Client: One arginine on a target helix stands out, hydrogen bonding to the backbone of two loops of my nanobody. The target is an RNA polymerase sigma factor 70 region 4 type 2 domain-containing protein from Paludibaculum.

Target: MIQKQVTTESLNEVYTLALLLTGSRRRADAAVTESLRQITDSGVQCASLHEALLQRTVSAALDGPQHGGEELGLPPEMQRVLALPARLRHCFVLRFLQSMPLEQCARLLRIRPEQVTEYAAAAVRMLADVMVSERAA

Starting nanobody: DVQLQASGGGSVQAGGSLRLSCVASQNLSDSGVYGWYRQVPGSQRERVALIMNDYTDYAGSVEGRFTISRDNAKNSIYLQMNNLKPEDSAVYYCRAYLSRSYWGQGTQVTVSS

This is the structural model for those sequences.
């Protein structure tokens, strides 16, 4: 079997996702590092190394204590996402930024699909209000 | 448009309790997000608590001491503040995120040591 390597672009995308989910550089680093270790140790051929890394990293990021308030050095639009309450942020990030299917989001977050939809919509409303307020100021 | 009327502030000794109330001019929305913010002079408003149906979220500094709730029959959102500390002193504002965001007027909370 030919070993596939994770690209730098894939790693950067997954790391950014981990930052947005955890709100913590330390937690994001841990989630990605552990996921890479698991993929390397398994030696199992994956249809997509990006997808394997993404799925493992999302699971690790969602499994743990919530963090907030940390300055992560992200572009302003992403920092605004970090200001969302964790449950609303997770639904928004997975559904709209990652385009993850609704049923998968519901399973990973352990809530009903209706709740994923409602929370993601609430996140959109909160983000839209912040952008309007910043422009008016 | 929704108008929000906040009340219930006052002065209390450390360790005391206060209950803030916020009355909306319209029925509370099932999909609406409602919350309490606070501000000390010279600082930005910070989120204290949020409620959307059964989901609640609290700032770490108040978790375990404050409880947000809603009463649809009275079009009201409440913040029960227990075990108050001097650092909880601030002007408290209620907020609603609906089609757009609405703010109530502030109510002062002062906690003496």
């Amino acid at each position: 079997m030919i070993q596939k390597q994770v690209t730098t672009e894939s790693l950067n995308e997954v790391y950014t996702l981990a930052l947005l989910l955890t709100g913590s550089r330390r937690r994001a680093d841990a989630a990605v590092t552990e996921s890479l270790r698991q993929i390397t140790d398994s030696g199992v051929q994956c249809a997509s190394l990006h997808e394997a890394l993404l799925q493992r990293t999302v699971s690790a990021a969602l499994d743990g204590p919530q963090h907030g308030g940390e300055e992560l050095g992200l572009p302003p639009e992403m920092q605004r996402v970090l200001a969302l309450p964790a449950r609303l942020r997770h639904c928004f990030v997975l559904r709209f930024l990652q385009s993850m299917p609704l049923e998968q989001c519901a399973r990973l977050l352990r809530i009903r699909p209706e709740q994923v939809t409602e929370y993601a919509a609430a996140a959109v409303r909160m983000l839209a209000d912040v952008m309007v307020s910043e422009r008016a100021a | 448009d929704v108008q929000l009327q906040a009340s219930g502030g006052g002065s209390v000794q450390a360790g005391g309790s206060l209950r803030l109330s916020c009355v909306a001019s319209q029925n509370l929305s099932d999909s609406g997000v409602y919350g309490w913010y606070r501000q000390v002079p010279g600082s930005q408003r910070e989120r204290v608590a949020l409620i959307m149906n059964d989901y609640t979220d609290y700032a770490g500094s108040v978790e375990g001491r404050f409880t947000i709730s809603r009463d649809n029959a009275k079009n009201s959102i409440y913040l029960q503040m227990n075990n108050l500390k001097p650092e909880d002193s601030a002007v408290y504002y209620c907020r609603a995120y609906l089609s757009r965001s609405y703010w109530g007027q502030g109510t002062q909370v002062t906690v003496s040591s």

Consultant: That is target R125, numbering each chain sequentially rather than by an antibody scheme. Its partners are binder S31 in CDR1 and L98 in CDR3, while CDR2 gathers around target P85. Every structure and binding outcome here is a prediction, with no experimental measurement behind it.

Client: Does L50I/Y55F cost us any predicted binding?

Consultant: Yes, modelled binding drops. In CDR2, L50 rests against target P85 and M126, while Y55 lies along P85, R87 and L88 and hydrogen bonds to the R87 backbone. The mutant has no reliable pose, so the missing hydroxyl, the altered branching or both could be responsible. We keep the starting design.

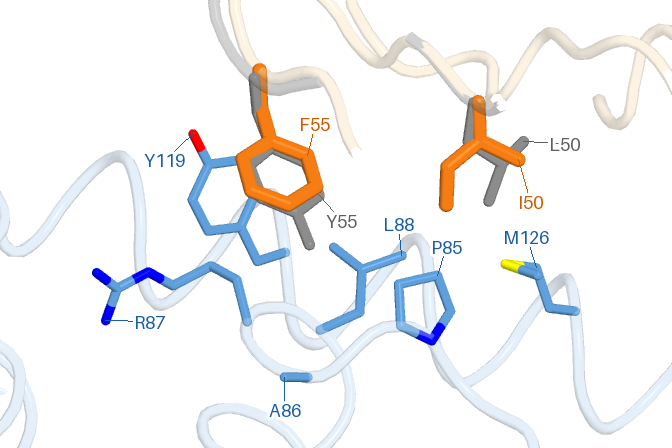
L50I/Y55F is overlaid on the starting pose, with old side chains gray, new ones orange, and target residues including P85, R87 and M126 blue. These views use one predicted model apiece and draw its polar contacts as dashes; the text follows the consensus of the predictions, so the two can differ.

Client: Is predicted binding gained or reduced with D57E?

Consultant: Neither; it comes out about the same. CDR2's D57 sits against target P85. The longer glutamate keeps that contact and adds a hydrogen bond to the A86 backbone without evident benefit, so D57 stays.

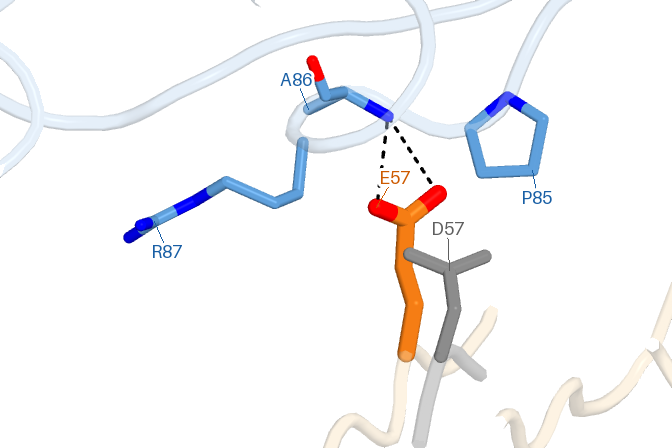
D57E is shown beside target P85, A86 and R87.

Client: True or false: S99R changes modelled binding very little.

Consultant: False; it is predicted to improve. S99 in CDR3 has no consistent contact, and the arginine only grazes target R125, a like charge, so the contacts don't explain the gain. This mutant becomes the current lead.

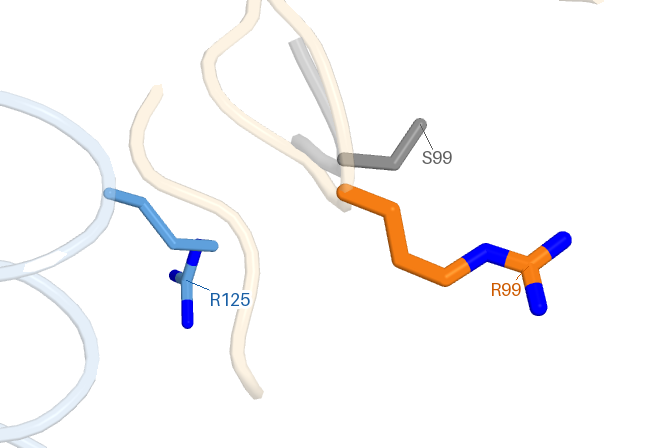
S99R is shown with target R125.

Client: Would Y97F strengthen the predicted grip?

Consultant: No, the computed grip weakens greatly. CDR3's Y97 leans on target M126 and D129, and with phenylalanine the binder cannot be placed with confidence. Only the hydroxyl is removed, suggesting that polarity matters here. We drop the change.

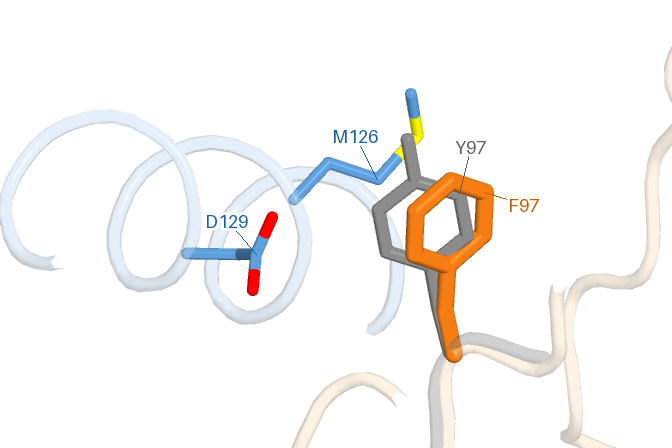
Y97F is overlaid on the earlier pose near target M126 and D129.

Client: Is S31N/Y97F expected to cost us binding?

Consultant: Yes, the predicted loss is large. No dependable pose shows what becomes of the S31 backbone bond to target R125, or of Y97's packing. Y97F is already damaging alone, so this says little about S31N. The current lead stands.

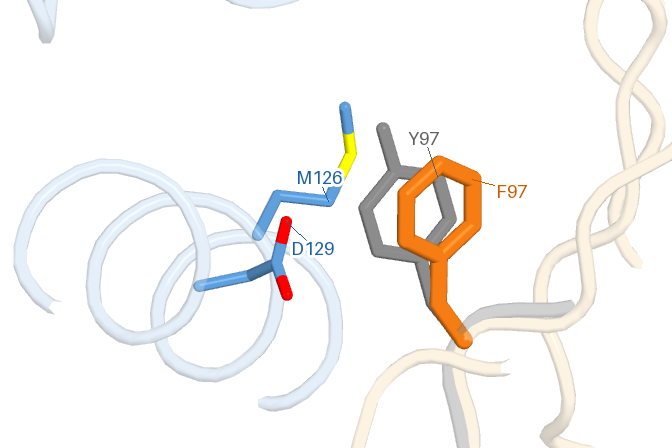
Y97F from the double mutant is overlaid on the earlier pose beside target M126 and D129.

Client: With S31N/Y55E, is computed binding gained or reduced?

Consultant: Gained, in the prediction. Binder position 31 trades its backbone bond to target R125 for a hydrogen bond to R112 and packing against E114 and E118. Binder Y55 spreads over P85, R87, L88 and Y119, whereas E55 concentrates on R87, packing against it and forming a salt bridge. Binder M52 also picks up R87. An amide plausibly suits the charged patch and an acid the arginine, but this mutant cannot divide the credit. Both changes join S99R in the current lead.

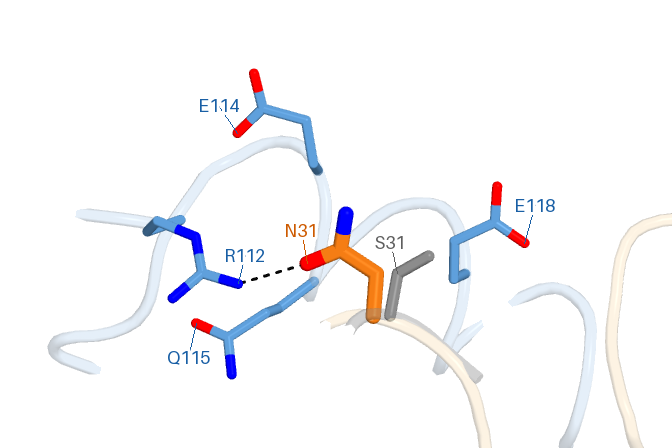
S31N is shown near target R112, E114 and E118, with the old binder overlaid on the new pose.

Client: True or false: M52F/D57E makes little difference to predicted binding.

Consultant: False; modelled binding deteriorates sharply. CDR2's M52 nestles against target R87, L88 and Y119, and D57 against P85, but the mutant finds no convincing pose. Since D57E alone is neutral in the starting design, I suspect the rigid ring fits poorly where flexible methionine sits, though M52F is not isolated. Neither is kept.

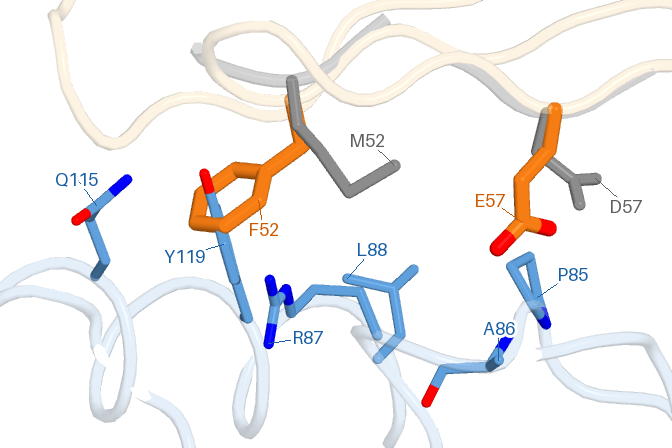
M52F/D57E is overlaid on the earlier pose near target P85, R87, L88 and Y119.

Client: Would Y97D tighten the modelled hold on the target?

Consultant: Yes, predicted binding strengthens. In the current lead, Y97 lies against target A122, R125 and M126. Aspartate keeps A122 and forms a salt bridge with R125, which probably outweighs the lost ring. Elsewhere, binder V33 exchanges target A122 for L88, and framework Q44 hydrogen bonds to target S133, although binder R95 comes close to the like-charged R125. Y97D is carried forward.

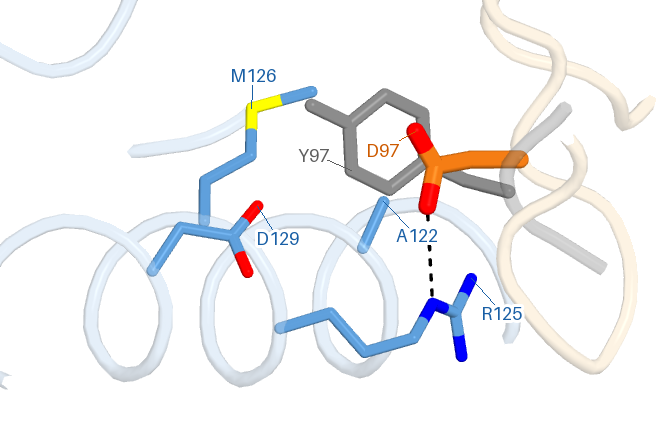
Y97D is shown among target A122, R125, M126 and D129.

Client: Does going back with E55Y cost any predicted binding?

Consultant: Yes, a great deal. Tyrosine cannot make E55's salt bridge to target R87, and no trustworthy pose emerges. This single change suggests that the acid matters, at least in the current lead, so E55 stays.

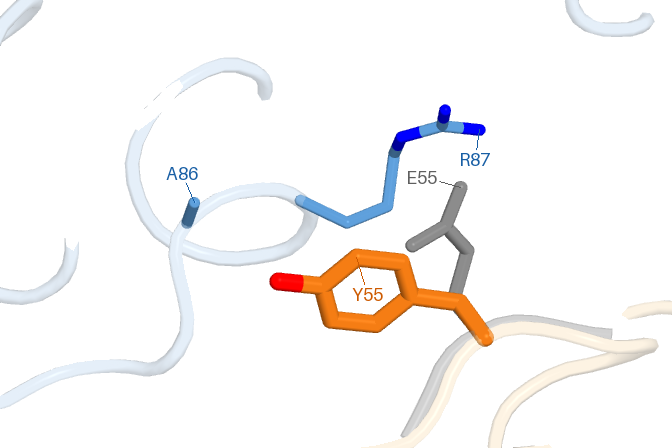
E55Y is overlaid on the earlier pose beside target A86 and R87.

Client: Should we expect binding to be gained or reduced with S101G?

Consultant: Heavily reduced, by prediction. CDR3's S101 now hydrogen bonds to target R125, and the mutant's placement is uncertain. Glycine removes the hydroxyl and may loosen the loop; either could account for the loss. We retain serine.

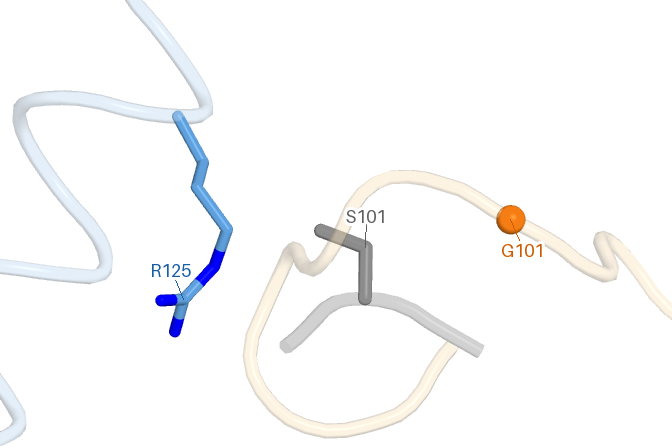
S101G is overlaid on the earlier pose next to target R125.

Client: True or false: D57T leaves computed binding much as it is.

Consultant: False; it is predicted to worsen. Where D57 rests on target P85, threonine only brushes G68, A83, L84 and P85, and the binder shifts. Its N31 leaves target R112, E114 and E118 to hydrogen bond with Y119. Binder V33 gains M126 and M52 gains P85, apparently too little compensation. D57 remains.

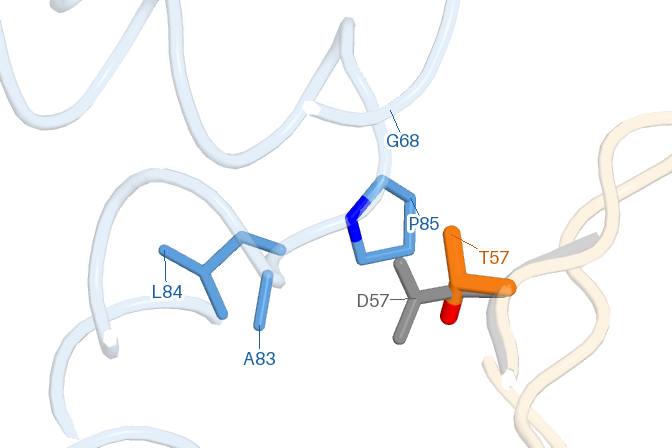
D57T is shown near target G68, A83, L84 and P85, with the old binder overlaid on the new pose.

Client: Would D57E alone strengthen the current lead's predicted grip?

Consultant: No, modelled binding stays roughly where it is. Either acid sits against target P85. Given the threonine result, this position may prefer a negative charge or dislike branching near the backbone. The current lead is unchanged.

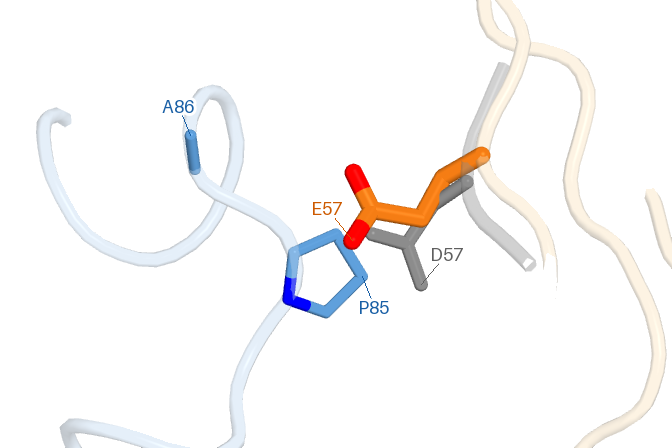
D57E is shown beside target P85 and A86.

Client: Does L98F carry a cost in the prediction?

Consultant: No cost; computed binding holds. Leucine and phenylalanine both lie against target E118. Binder R99 swaps its backbone bond to E118 for a salt bridge, R95 leaves target R125 and meets M126, and Q44 loses its bond to S133. These shifts may cancel out, and we keep L98.

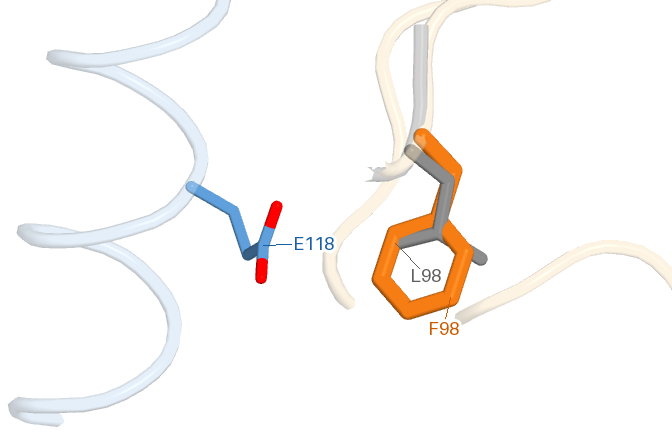
L98F is shown with target E118.

Client: Is modelled binding gained or reduced with N31Y/G32Q?

Consultant: Greatly reduced, the prediction says. In CDR1, Y31 covers target R112, E114, Q115 and E118 but lacks asparagine's hydrogen bond to R112. Q32, like glycine, only skims Y119. Binder V33 loses target L88, while L98 loses E118 and gains a backbone bond to R125, from which R95 separates. Added bulk may unsettle the fit, but neither change is isolated, and neither is kept.

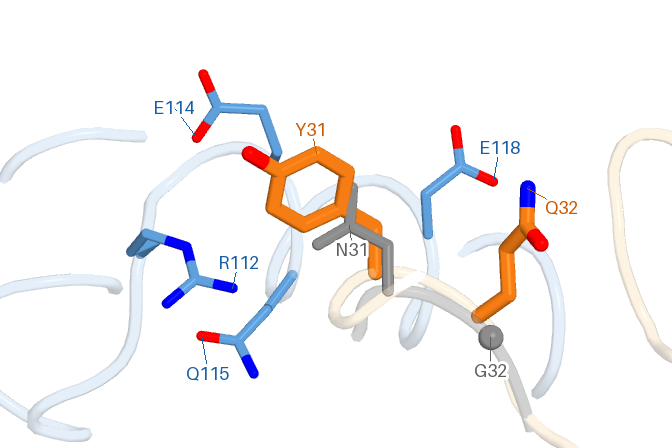
N31Y/G32Q is shown with target R112, E114, Q115 and E118.

Client: True or false: D30L/N31Y hardly alters expected binding.

Consultant: False; predicted binding falls steeply. In the current lead, the D30 backbone hydrogen bonds to target Q115 and N31 bonds to R112; the mutant has no credible pose. Tyrosine at 31 is the shared suspect in these two mutants, although D30L may contribute. We adopt neither change.

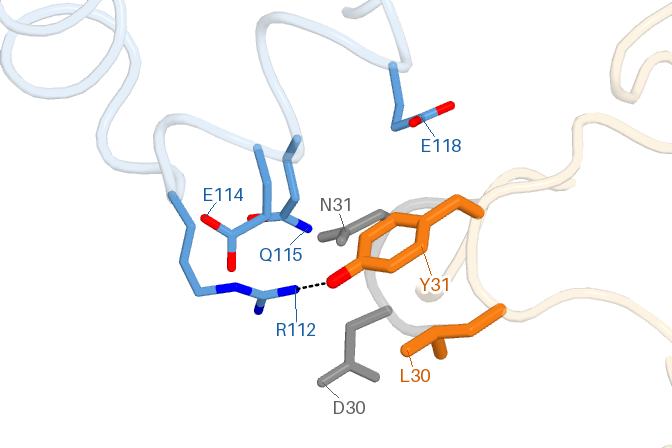
D30L/N31Y is overlaid on the earlier pose near target R112, E114, Q115 and E118.

Client: Which design comes out best overall?

Consultant: S31N/Y55E/Y97D/S99R, which is predicted to bind far better than the start, with moderate confidence in its interface.

Its sequence: DVQLQASGGGSVQAGGSLRLSCVASQNLSDNGVYGWYRQVPGSQRERVALIMNDETDYAGSVEGRFTISRDNAKNSIYLQMNNLKPEDSAVYYCRADLRRSYWGQGTQVTVSS

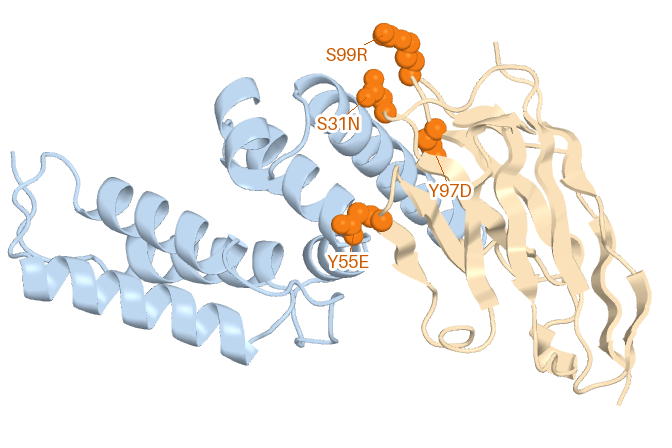
The final complex shows the target in pale blue and the binder in pale orange, with side chains that differ from the start as orange spheres.

Client: So what does this target want from a binder?

Consultant: The predictions favor acids and polar groups facing its arginines: binder E55 at target R87, D97 and S101 at R125, and probably N31 at R112. Binder R95 adds a salt bridge to target D129, and arginine is favored at 99 for unclear reasons. Nonpolar binder residues V33, L50 and M52 cover target P85, L88, Y119 and M126, while framework R47 bonds to the target's A83 backbone. Either acid serves at binder position 57, and leucine or phenylalanine at 98.

The predictions disfavor phenylalanine at 97, glycine at 101, threonine at 57 and a return to tyrosine at 55. On the weaker evidence of paired changes, they also argue against L50I/Y55F and against aromatic rings at 31 or 52.